Side-chain replacements in a minibinder against a PX domain-containing protein from Dictyostelia

The site on this PX domain-containing protein mixes exposed phenylalanines and prolines with acidic and basic side chains, spread over helices and loops. A helical binder must cover the nonpolar patches while leaving the nearby charges either paired or in water. All structures and binding outcomes described here are computational predictions, and none has been measured.

Target sequence: MSTPDKKSSTKRIEGDYQEPEYINIIVSDPVRTDDYISYKITTQTTFPEYSQRDFTVRRRYKEFVNLREHLKQKLSEKPKAIKFGELHQLPGNNLSSLFGQGRFEPEFIEERRKGLEQFLNSIANHNFFRFIPFLHKFLQDGEALFL

Starting binder, 64 residues: SEERERRIKEAERQVRVLQKVFELFGIKEAREYYELLIKDPDPEIRRRLKKGIKELEEIDKEAQ

Co-folded model of the target and the binder:
């Protein structure tokens, strides 16, 4: 049984044209609604897990927390397959900006935006997490996702 | 016809992902994945996915 790395750039040219396998996620356009910020999440992908190649949703930070908790639960069900260090951290777990100054400060919003983007790209390209259906729903389904 | 062939090959890749989800997580997760994909408007894709999940359900049933 062969286990080729489908994420590797070494698949660029193989003699016959084959579309590169990739997923790229951009977190952008923070918008304030009352007491929270939502972010636009834009995904472009050729991965077969997804029935569309381009899709967009809006998510708030709390929904990322719920996603990560779900992934953590799935990891605990398969501990031999994945080490704990492979589940990327969320931004802002220890940011002092939460003590009342400014979860709405532009610096905080931009740092969080970058960290959320890194988080999503990490898990969407991970050999285990990329196959979890809740992640697919998180990126495609316009409905709010609460646990 | 070439567009149809591309759609069929894409559906076959999606069935293989369905099988991978079953292998990694089991029948519950495979059903959740199936429900995300079955909304495709192409009836041939829906038929292939439906066949795929049915086969996995039979495998899961026999493993009990």

In the starting model, binder helix 1 lays V17, K20, V21, L24 and F25 against target F131, while binder R13 forms a salt bridge with target E21. On helix 2, binder E29 pairs with target K74 and joins binder E32 and L36 around target P133. Binder Y33 hydrogen-bonds to the backbone of target P48 and E49. All replacements are in the binder, and each mutant is built on and compared with the best design so far.

Q14->R is predicted to improve binding. The glutamine, on helix 1, only grazes the target loop at P48, Y50 and S51, whereas the arginine packs against S51. Its greater length probably lets it rest on a loop at the limit of glutamine's reach. The replacement is carried forward.

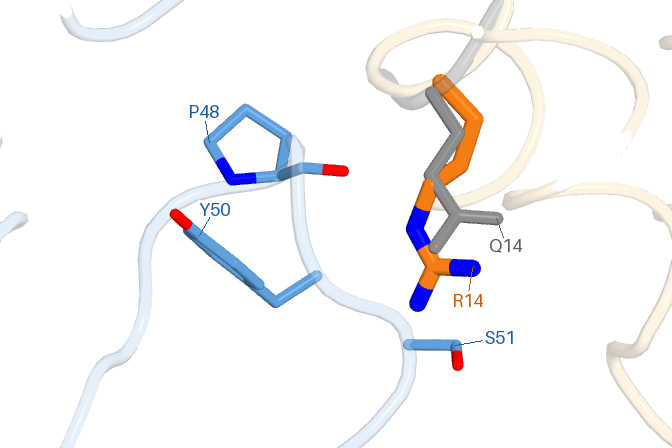
Binder Q14->R beside target P48, Y50 and S51, with the old side chain in gray, the new one in orange and target residues in blue. Throughout, dashed lines are the polar contacts of just the one model drawn; some don't hold up in repeat predictions, and the text doesn't count them.

K9->E leaves predicted binding about the same. Neither side chain holds a steady contact with the target from this helix 1 position, which may be why reversing the charge matters little. K9 stays.

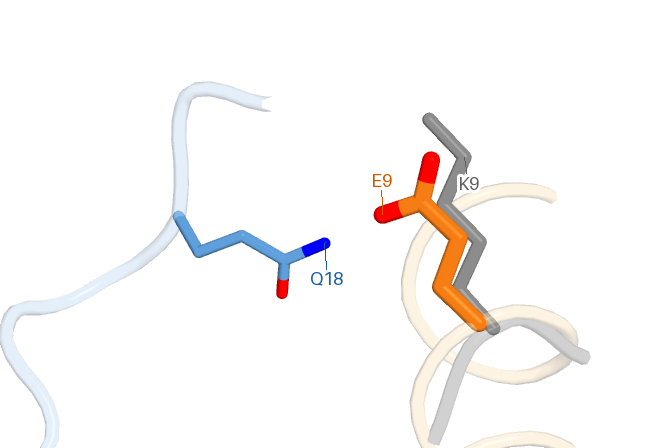
Binder K9->E near target Q18, with the old binder laid onto the new pose.

With R14->L/Y33->K, the modelled interaction gets much weaker, and no reliable bound arrangement emerges. The mutant gives up the arginine on target S51 and the tyrosine that now lies against target E49, F131, P133 and H136. A charged amine may be poorly suited to those partly nonpolar surroundings, but either replacement could be responsible. Both are dropped.

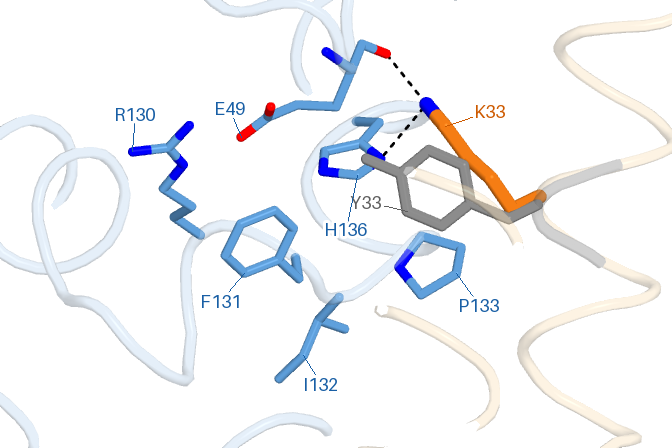
Binder Y33->K among target E49, R130, F131, I132, P133 and H136.

L24->K/Y33->L gives a large predicted gain. Lysine 24 packs on target F131 as the leucine did, presumably through its hydrocarbon stem. Of the tyrosine's contacts, leucine 33 keeps only target E49, and binder L37 now settles against target Y50. A smaller residue at 33 may let helix 2 sit better along this loop, although the two effects cannot be separated. Both replacements join R14 in the best design so far.

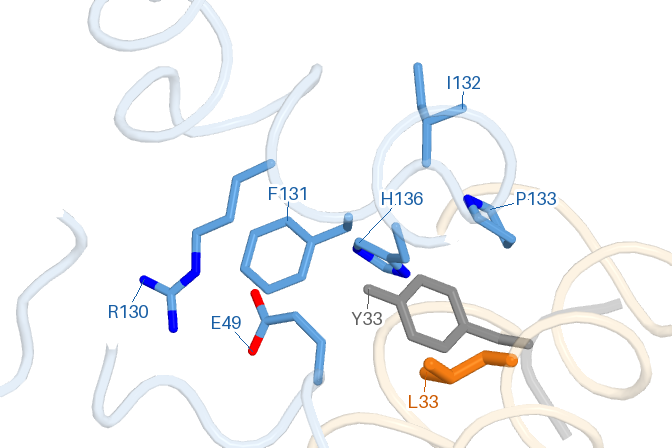
Binder Y33->L among target E49, R130, F131, I132, P133 and H136.

E29->N/E32->M is expected to hurt badly, and the binder's placement becomes uncertain. Both helix 2 glutamates lie against target P133, and binder E29 also forms the salt bridge with target K74. The shorter, neutral asparagine cannot supply that charge pairing, and methionine removes a second acid. With the blame unresolved, both glutamates are retained.

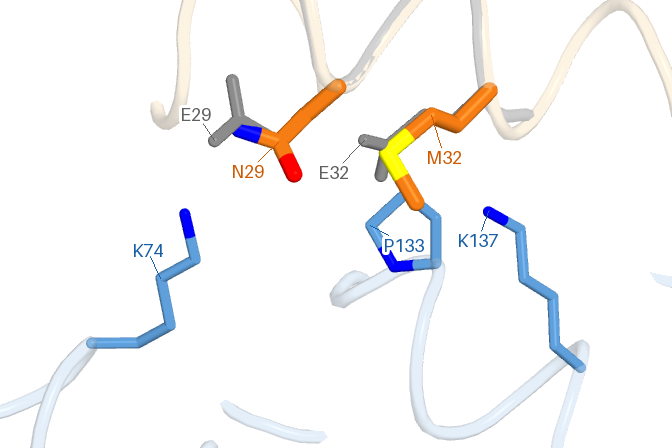
Binder E29->N/E32->M near target K74, P133 and K137, with the mutant laid onto the earlier design's pose.

E10->I/R13->N is roughly level by the score. Position 10 has no lasting target contact with either side chain. Asparagine 13 still packs on target P48 but loses the arginine's salt bridge to target E21 and its hydrogen bond to the backbone of target T46. Those polar links may be worth little in competition with water, unless the isoleucine offsets their loss. Neither replacement is kept.

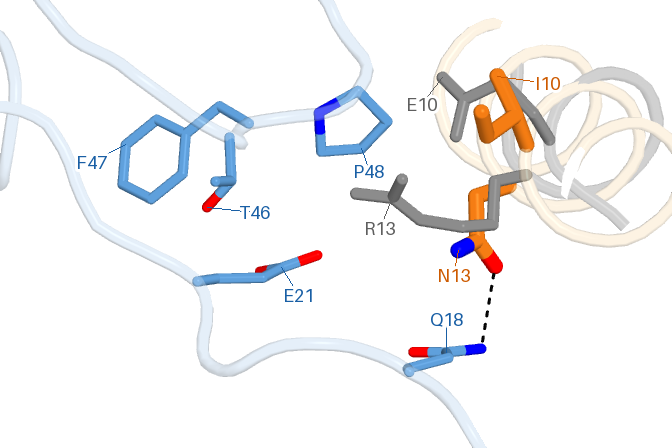
Binder E10->I/R13->N near target Q18, E21, T46, F47 and P48.

E29->K produces a large predicted loss and leaves the model without a dependable pose. The acid that pairs with target K74 and rests on target P133 becomes a base, so attraction to K74 probably turns into repulsion. This single replacement shows that position 29 is sensitive in its own right. E29 remains.

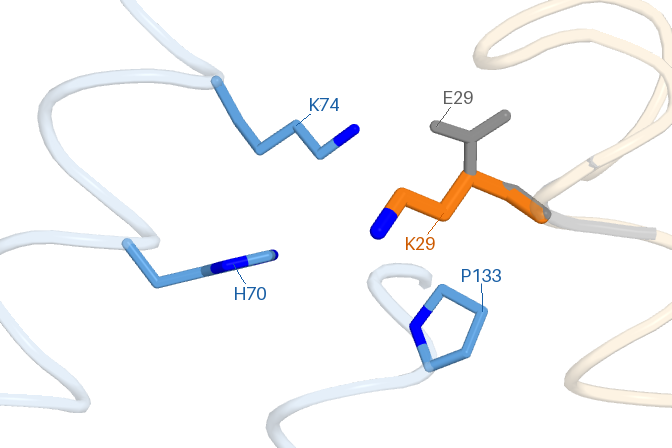
Binder E29->K near target H70, K74 and P133, with the mutant laid onto the earlier design's pose.

E29->Q/L37->V is far inferior by the score, again with no trustworthy placement. Glutamine has nearly the shape of glutamate but lacks the charge that complements target K74. Valine is shorter than the leucine that packs on target E49 and Y50, and it favors a helix less. The result fits a need for an acid at 29, though the valine could also contribute. The mutant is discarded.

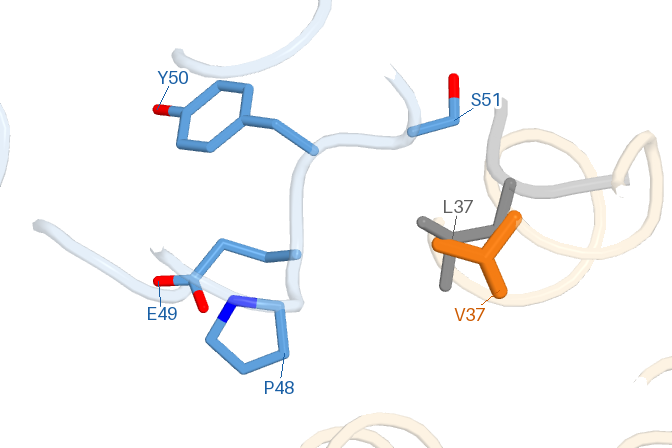
Binder L37->V beside target P48, E49, Y50 and S51.

K24->E makes no appreciable difference to predicted binding. The lysine lies on target F131, whereas the glutamate packs on target F128 and forms both a salt bridge and a backbone hydrogen bond with target K78. The new pairing may merely compensate for the contact given up. Position 24 appears to accept either charge, and K24 is retained.

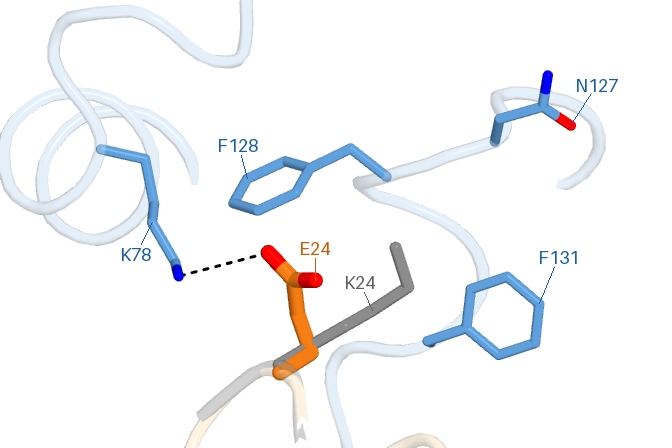
Binder K24->E near target K78, N127, F128 and F131.

E32->V is predicted to impair binding severely, and the complex can no longer be placed with confidence. The glutamate's only steady contact is packing on target P133, which alone hardly explains so large an effect. Valine's short, branched side chain may fit the proline poorly or unsettle helix 2, and the lost charge could matter near target K137. E32 stays.

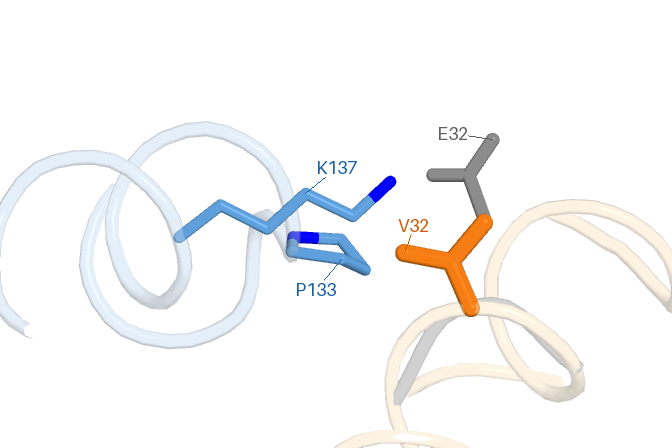
Binder E32->V near target P133 and K137, with the mutant laid onto the earlier design's pose.

With E62->K, the modelled interaction gets stronger. The position is on helix 3, and neither residue has a steady target contact, so the contacts offer no explanation. An effect on overall charge or on the end of the helix is possible. K62 becomes part of the best design so far.

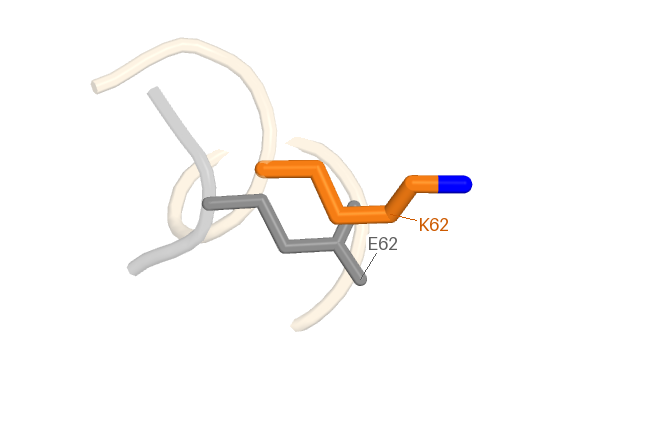
Binder E62->K, with no target residue close enough to be drawn.

R14->K brings neither a predicted gain nor a loss. The arginine by now packs on target P48 and S51, while the lysine keeps P48 and hydrogen-bonds to the backbone of target P48 and Y50. Either long, basic side chain seems able to engage this loop. R14 is kept.

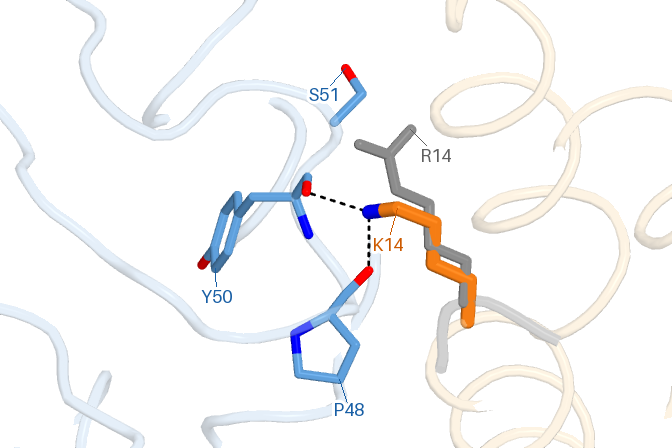
Binder R14->K beside target P48, Y50 and S51.

E12->K is expected to have little effect. This helix 1 position makes no persistent target contact before or after. Elsewhere, binder E32 gains a salt bridge with target K137, which brings no net benefit but shows that these residues can reach each other. The replacement is not carried forward.

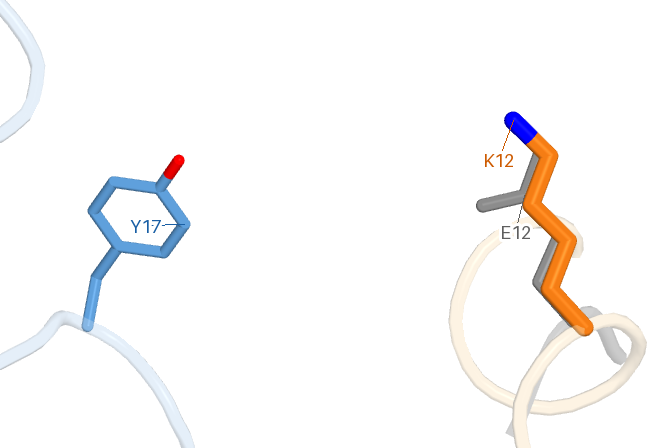
Binder E12->K near target Y17.

L33->F makes the modelled interaction far weaker, with no well-defined pose. A compact leucine packed on target E49 gives way to a rigid aromatic ring, which may crowd the space between the E49 loop and the target helix bearing P133. This agrees with the earlier gain when tyrosine was replaced, although that mutant also changed position 24. L33 remains.

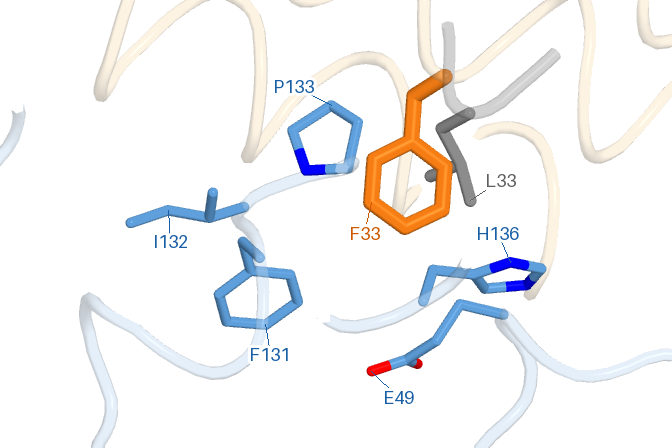
Binder L33->F among target E49, F131, I132, P133 and H136.

E10->F is expected to hurt binding. The glutamate only brushes target P48, and the phenylalanine packs against it, so the contacts do not account for the loss. Since isoleucine was tolerated here alongside N13, the ring's bulk is a likelier cause than the missing charge. E10 is retained.

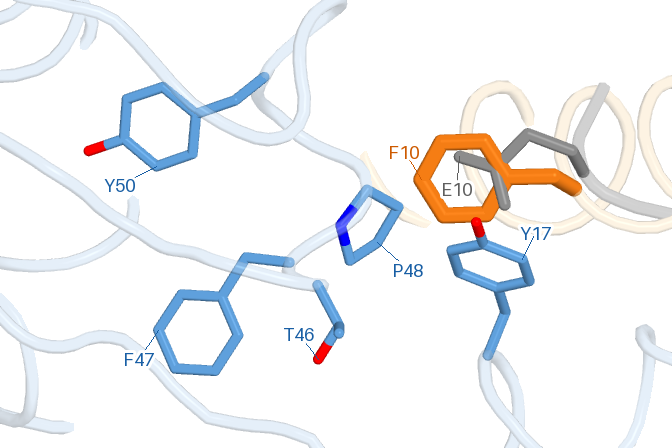
Binder E10->F near target Y17, T46, F47, P48 and Y50, with the old binder laid onto the new pose.

L36->M scores about the same as the best design so far. Methionine preserves the leucine's packing on target H136 and K137 and adds target P133, while binder R6 comes to lie on target Y17. The added contacts bring no predicted gain, suggesting that either nonpolar side chain covers this patch adequately. L36 stays.

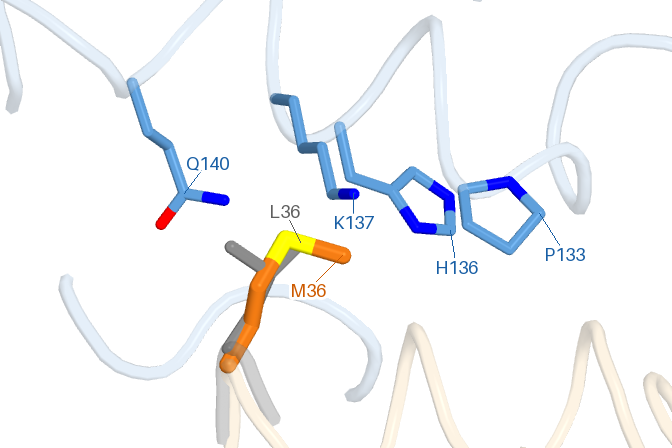
Binder L36->M beside target P133, H136, K137 and Q140.

The best design overall carries Q14->R/L24->K/Y33->L/E62->K. It is far superior to the starting binder by the score, and its interface is predicted with confidence.

Final binder: SEERERRIKEAERRVRVLQKVFEKFGIKEARELYELLIKDPDPEIRRRLKKGIKELEEIDKKAQ

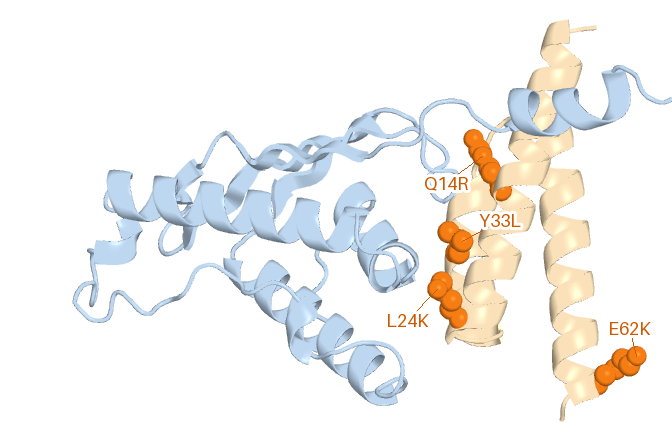
The whole final complex, with the target in pale blue, the binder in pale orange and the side chains that differ from the start as orange spheres.

Against this target, the predictions favor covering target F131 with the binder's nonpolar V17, V21 and F25 and the stem of K20, though none of these was varied. They favor a long, basic residue at binder position 14 against the loop from target P48 to S51. On helix 2, they favor glutamate at 29 opposite target K74, glutamate at 32 on target P133, leucines at 33 and 37 along target E49 and Y50, and leucine or methionine at 36 on target H136 and K137. Position 24 takes lysine or glutamate, and lysine at 62 is favored for reasons the interface does not reveal. The replacements to avoid are lysine at 29, valine at 32 and phenylalanine at 33 or 10. Neutral amides at 29 and lysine at 33 are also suspect, but each was tested only together with another replacement.